Side-chain changes in a minibinder against a DUF4143 protein

The target was a DUF4143 domain-containing protein from Sutterellaceae.

Target sequence: MKRWLTVAERTGLIYLLPPFDGRIGRQLVKSPKIYLIDTGLLAHLLRIDSPQTMAEHPLAEKFFETFVVTEILKSWVHNGRTPDFCFFKESRGMEIALLIRSGGKYFPVAVTTKQHPLPADSKWSLKLARLGVKTGPAAVISTAPGAYAVAPDVVVQNVWSI

Starting minibinder sequence: DDDRDRRILAILLFAIADFFSDRRDLEDEDDRELLIEVFRQTRDAVEAGLSPEEIFRIIRRILGDDDFDEILREAYRRQ

Here is the predicted structure of the unmutated complex.
Amino acid sequence: MKRWLTVAERTGLIYLLPPFDGRIGRQLVKSPKIYLIDTGLLAHLLRIDSPQTMAEHPLAEKFFETFVVTEILKSWVHNGRTPDFCFFKESRGMEIALLIRSGGKYFPVAVTTKQHPLPADSKWSLKLARLGVKTGPAAVISTAPGAYAVAPDVVVQNVWSI
Amino acid sequence: DDDRDRRILAILLFAIADFFSDRRDLEDEDDRELLIEVFRQTRDAVEAGLSPEEIFRIIRRILGDDDFDEILREAYRRQ
């Protein structure tokens, strides 16, 4: 286990999400992403006290991504599971907020503030498959009121279902 | 006013995270501890009711003038 992951778990203040490190013949971002685990602090500073004020906020996307990633992390830790998470980002191109590694596969989790993600919002699934990454079922975590399939093996889910 | 200053503080926190991701080495224990200290002191200051200006001074003391000024300029650019 890397030392910075251990420190983040001890303090409960930050989470360091490592990049995907597979060799796929693309230029990938190599530095970790940093998430503030205390999303209550962020919501307070941003005056986000309802779904309406979040939808109107200029920082809604950064906050929502932070919220989704940290809530998934908290869910793993609360259930006694060790997170095996990374993100996928090309130097210029495709980004997927979270990849959950399990059973030799990566389970992609995209994040969007859209209320009705469309098939175009899941194009990354075809690109990821073409790059040779072994994937399982994927999710688009959003503000949609319910769950539905947006593409083969890609399901839109409401943030509150996670 | 207060809402604008709070918004700048939130943007600053995101910009600090980006600065450490892009410009520092998070494999370095000192850099990790510095990042943790910034967020801890900010949380404590907000809970204590300090103003954004007081919190900016705390963060500046932790990061040093040059790094803080660079990050603050980026935060204002993002607003």

Every structure described here was predicted, and every effect on binding came from a computed interface score, with nothing measured by experiment.

The first variant, p.Glu47Lys, ranked about level with the starting design, which remained the incumbent. Neither glutamate nor lysine at this helix 2 position kept a consistent contact with the target, which probably explains why reversing the charge mattered so little.

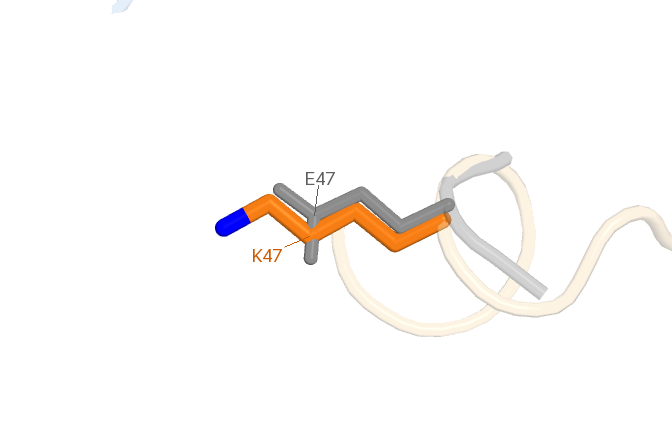
The p.Glu47Lys change is shown with the old side chain gray and the new one orange, while target residues, blue in close-ups, are too distant to appear. Each close-up shows one of several predicted models, with close polar atoms joined by dashes; the discussion ignores those that don't recur across predictions.

The helix 1 combination p.Arg6Ala/p.Ile11Met/p.Ala17Trp was computed to be strongly unfavorable and was dropped. Originally, binder Arg6 lay near target Arg47, binder Ile11 rested on target Leu59, and binder Ala17 met target Ile34. The variant could not be placed reliably on the target, so its contacts were unknown. Crowding by the bulky tryptophan was plausible, but no single change could be blamed.

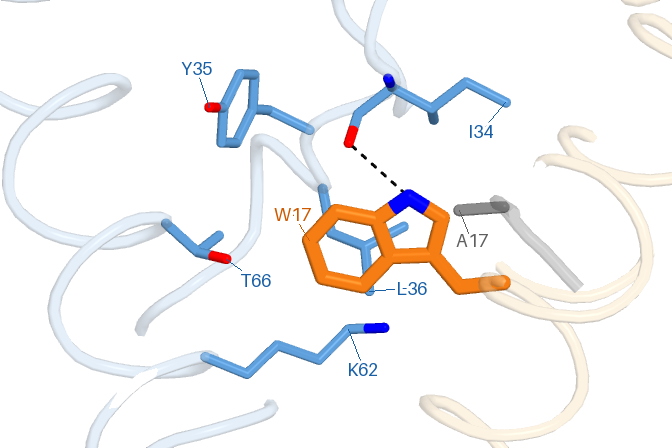
The p.Ala17Trp change is shown with target Ile34, Tyr35, Leu36, Lys62 and Thr66.

With p.Leu35Trp in helix 2, the binder was predicted to bind far more weakly, so leucine stayed. It had nestled against target Ile14 and Ile34, two hydrophobic strand residues. With tryptophan, no dependable arrangement of the complex emerged, suggesting that the space could not accommodate a large, rigid indole.

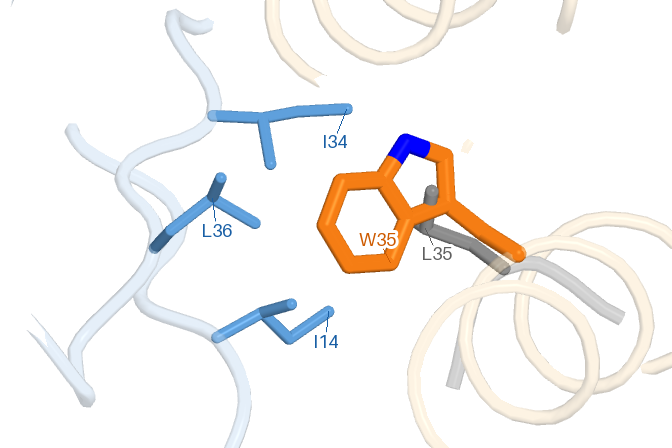
Target Ile14, Ile34 and Leu36 are drawn around p.Leu35Trp.

The helix 1 change p.Arg6Tyr was essentially neutral by the score and was not kept. It removed a positive charge from beside target Arg47 and laid a ring against target Leu45, while binder Ile36 lost contact with target Thr11. Relieving an apparent repulsion thus brought no net benefit, perhaps because gains and losses cancelled.

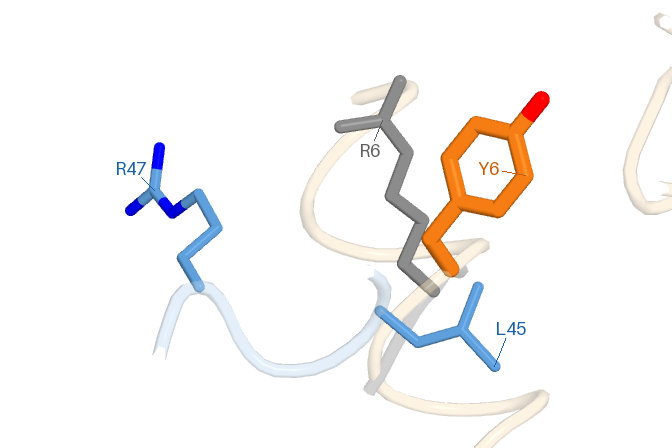
The p.Arg6Tyr change appears beside target Leu45 and Arg47.

Also in helix 1, p.Phe20Trp ranked far lower than the incumbent. Both rings only grazed target Ile34, so the contacts did not explain the drop. Phenylalanine was retained.

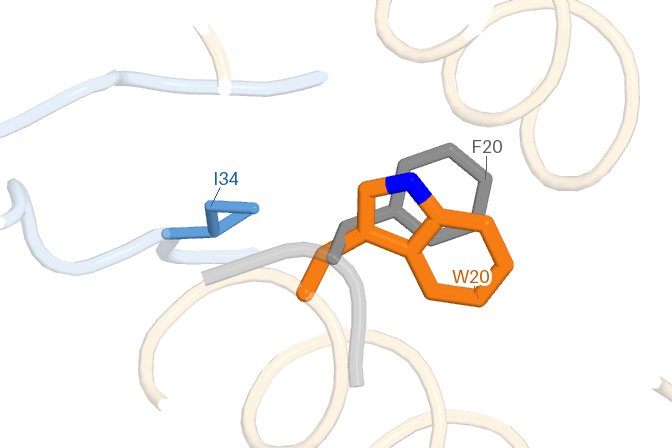
Target Ile34 is shown next to p.Phe20Trp.

The variant p.Arg40Leu, in helix 2, was greatly inferior by the score and was discarded. Arginine and leucine both leaned on target Leu13, leaving no clear cause among the contacts. Arginine's long carbon stem can itself pack against a nonpolar neighbor, so a fully hydrophobic replacement need not be an improvement.

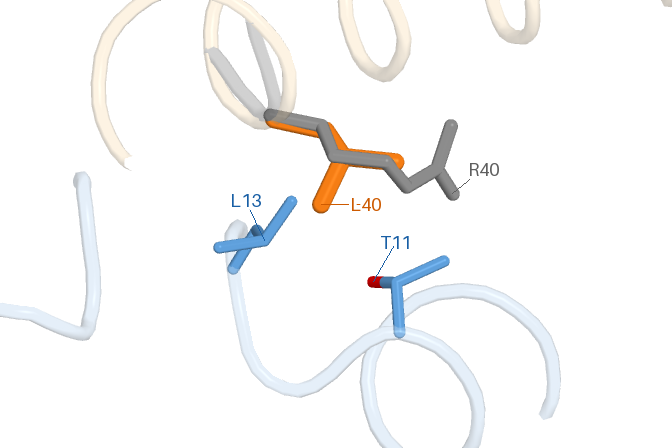
The p.Arg40Leu change is drawn with target Thr11 and Leu13.

Shortening an acidic loop residue through p.Glu27Asp left the ranking about the same, and the incumbent stood. Glutamate had brushed target Lys2 and Trp4, whereas aspartate brushed target Arg3 and Trp4. Elsewhere, binder Arg7 gained contact with target Pro58. With the charge preserved and the local contacts faint, side-chain length seemed unimportant.

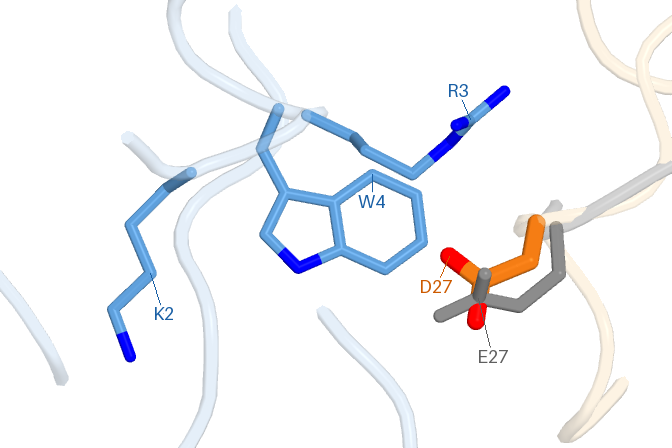
Target Lys2, Arg3 and Trp4 accompany p.Glu27Asp in this view.

The helix 1 variant p.Ala17Tyr was predicted to bind much more weakly and was set aside. Tyrosine preserved alanine's contact with target Ile34, reached target Tyr35 and formed a hydrogen bond to the backbone of target Leu36. These additions did not account for the loss. One inference, consistent with the earlier variant containing Trp17, is that a large ring here prevents the helix from seating properly.

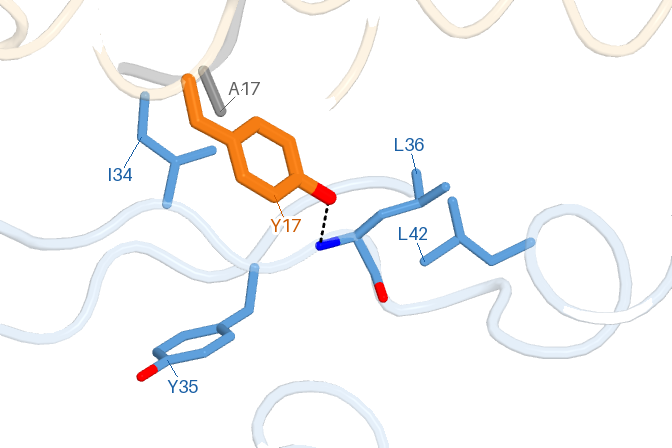
The p.Ala17Tyr change is shown among target Ile34, Tyr35, Leu36 and Leu42.

Near the start of helix 1, p.Arg6Ile was computed to be unfavorable, and arginine stayed. Like tyrosine, isoleucine exchanged the like-charge pairing with target Arg47 for packing against target Leu45, so the contacts did not distinguish their outcomes. Isoleucine's branching close to the backbone may have fitted this site less well.

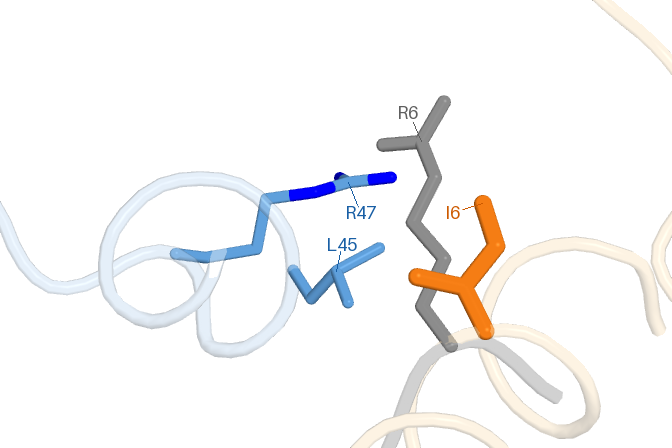
Target Leu45 and Arg47 are drawn beside p.Arg6Ile.

The helix 2 variant p.Val46Ile ranked higher and became the incumbent. Valine had touched target Leu41, while isoleucine, one carbon larger, reached both Leu41 and Leu45. Binder Arg6 also settled against target Leu45 and Arg47, although binder Ile36 lost target Ile14. The gain probably reflected fuller coverage of the nonpolar face of this target helix.

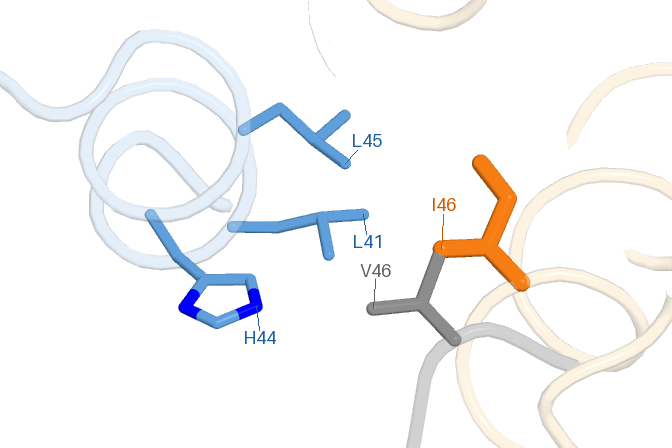
The p.Val46Ile change appears with target Leu41, His44 and Leu45.

On the Ile46 background, p.Leu35Val in helix 2 was inferior by the score and was not adopted. Leucine had spanned target Ile14 and Ile34, but the shorter valine reached only Ile14. Binder Arg6 also lost its packing against target Arg47, and binder Arg32 no longer sat close to the like charge of target Arg3. Together with the tryptophan result, this suggested a site closely matched to leucine's size.

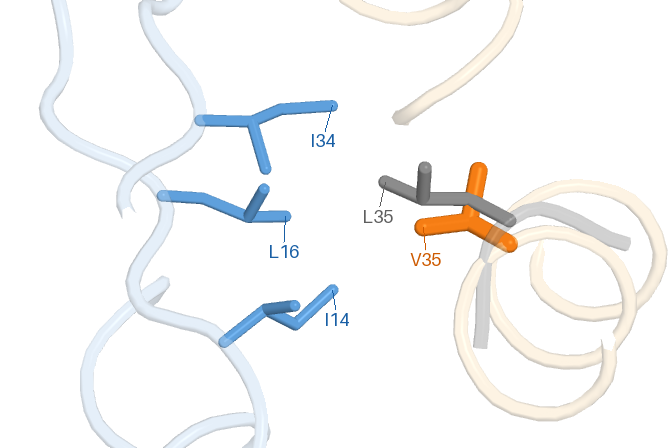
Target Ile14, Leu16 and Ile34 are shown around p.Leu35Val.

In helix 1, p.Phe14Met was computed to be highly unfavorable, leaving the incumbent in place. Phenylalanine had lain against target Leu42 and Lys62, and methionine kept only Lys62. Packing also disappeared between binder Arg6 and target Arg47 and between binder Arg43 and target Leu41, as did the like-charge approach of binder Arg78 to target Lys62. A broad, rigid ring probably filled this site in a way that a flexible chain could not.

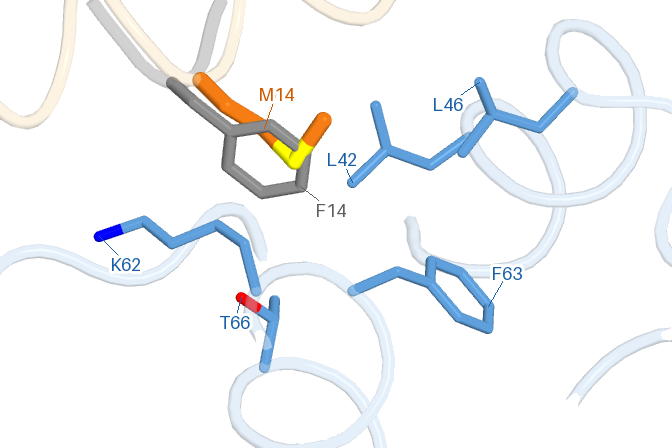
The p.Phe14Met change is drawn with target Leu42, Leu46, Lys62, Phe63 and Thr66.

The helix 4 change p.Asp66Glu made no appreciable difference to the score and was not carried forward. Neither acid engaged the target in a sustained way, so the extra methylene presumably had little to affect.

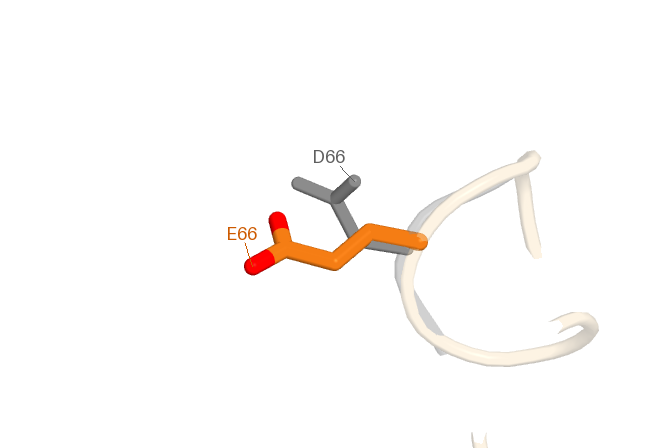
The p.Asp66Glu change is shown with no target residue near enough to draw.

A charge reversal in helix 2, p.Arg32Glu, ranked lower than the incumbent and was dropped. Arginine had been near the positive charge of target Arg3, but it had also packed against target Arg3, Trp4 and Leu16. Glutamate made only glancing contacts with target Arg3, Leu5 and Val7, forming no salt bridge. Binder Ser21 gained target Ile34, while binder Glu27 and Ile36 lost their packing against target Trp4 and Thr11, respectively. Packing apparently mattered more here than opposite charges did.

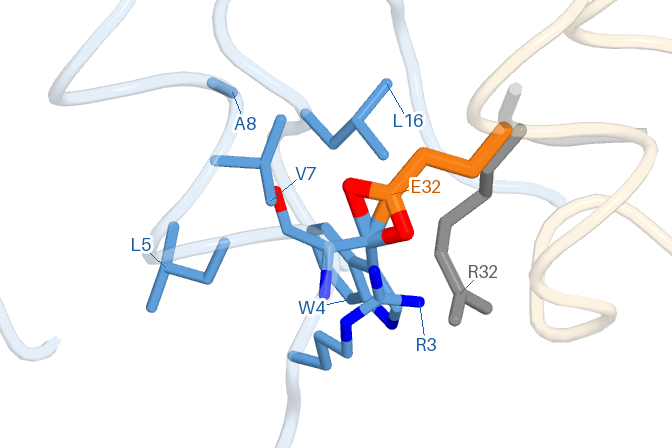
The view of p.Arg32Glu includes target Arg3, Trp4, Leu5, Val7 and Leu16.

At the same position, the p.Arg32Leu variant was predicted to bind more tightly and became the incumbent, with Ile46 retained. Leucine fitted against target Arg3, Val7 and Leu16. Binder Ser21 gained a hydrogen bond to target Ser31, and binder Leu26 gained a backbone hydrogen bond to target Trp4 and contact with target Leu16. However, the salt bridge from binder Asp18 to target Lys62 was lost. Since glutamate had also removed the positive charge, leucine's likely advantage was doing so while preserving nonpolar packing.

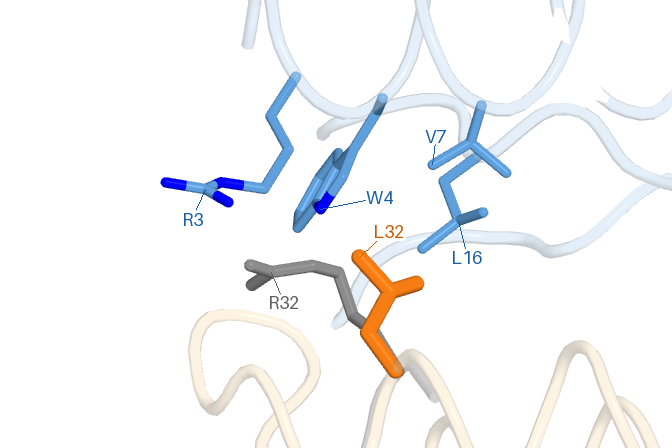
Target Arg3, Trp4, Val7 and Leu16 are drawn around p.Arg32Leu.

The combination p.Ile11Ala/p.Leu26Met/p.Ile59Thr, in helix 1, a loop and helix 3 respectively, was superior by the score and replaced the incumbent. Binder Ala11 only skimmed target Leu59, where isoleucine had packed. Binder Met26 kept leucine's contacts with target Trp4, Leu16, Pro32 and Ile34, and its backbone hydrogen bonding now included target Arg3 as well as Trp4. Position 59 had no persistent target contact before or after.

Elsewhere, binder Arg7 met target His57, binder Phe14 reached target Phe63, and binder Asp18 recovered its salt bridge to target Lys62. Binder Asp2 lost a salt bridge to target Arg47, and binder Leu32 ceased packing against target Arg3. The flexible methionine may have helped the loop settle, but the changes were not tested separately, so none could be given the credit.

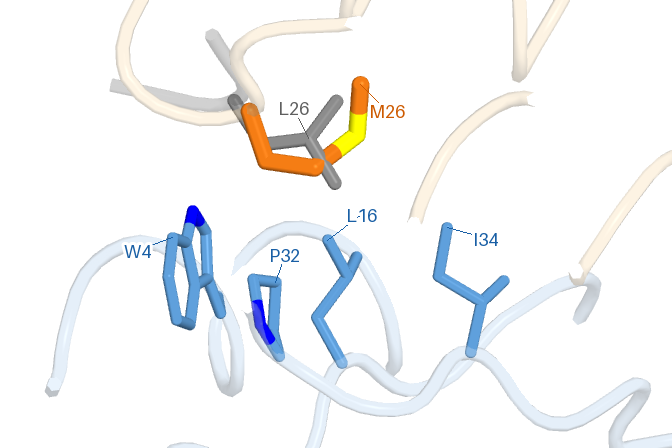
The p.Leu26Met change is shown with target Trp4, Leu16, Pro32 and Ile34.

The best design overall carried p.Ile11Ala/p.Leu26Met/p.Arg32Leu/p.Val46Ile/p.Ile59Thr. It ranked far higher than the starting design, and its interface was predicted with confidence.

Final sequence: DDDRDRRILAALLFAIADFFSDRRDMEDEDDLELLIEVFRQTRDAIEAGLSPEEIFRITRRILGDDDFDEILREAYRRQ

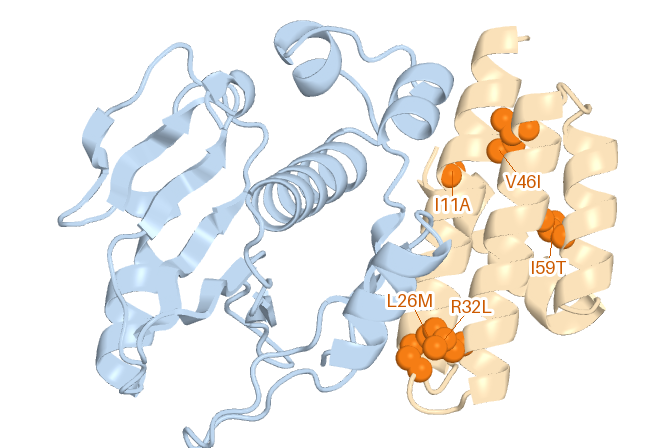
The whole final complex is shown with the target pale blue, the binder pale orange and the side chains that differ from the start as orange spheres.

For this target, the predictions favored closely fitted hydrophobic side chains on binder helices 1 and 2 and the loop between them. Against the target's helical patch of Leu41, Leu42, Leu45 and Leu46, they preferred phenylalanine at binder position 14 and isoleucine at 46, alongside the untested Leu9 and Ala10. Against the target's strand residues Ile14, Leu16, Ile34 and Leu36, they preferred a small alanine at binder position 17 and leucines at 32 and 35, accompanied by Met26 and the untested Phe39. In the final model, binder Asp3 formed a salt bridge with target Arg47, binder Asp18 with target Lys62, and binder Glu27 and Glu29 with target Arg3, while binder Ser21 hydrogen-bonded to target Ser31 and Pro32. The individual value of these polar contacts was not established.

The predictions also favored keeping binder Phe20 and Arg40, for reasons the contacts did not reveal, and found no gain in replacing Arg6. They argued against large rings at 17 and 35, and against giving up packing through methionine at 14, valine at 35 or glutamate at 32.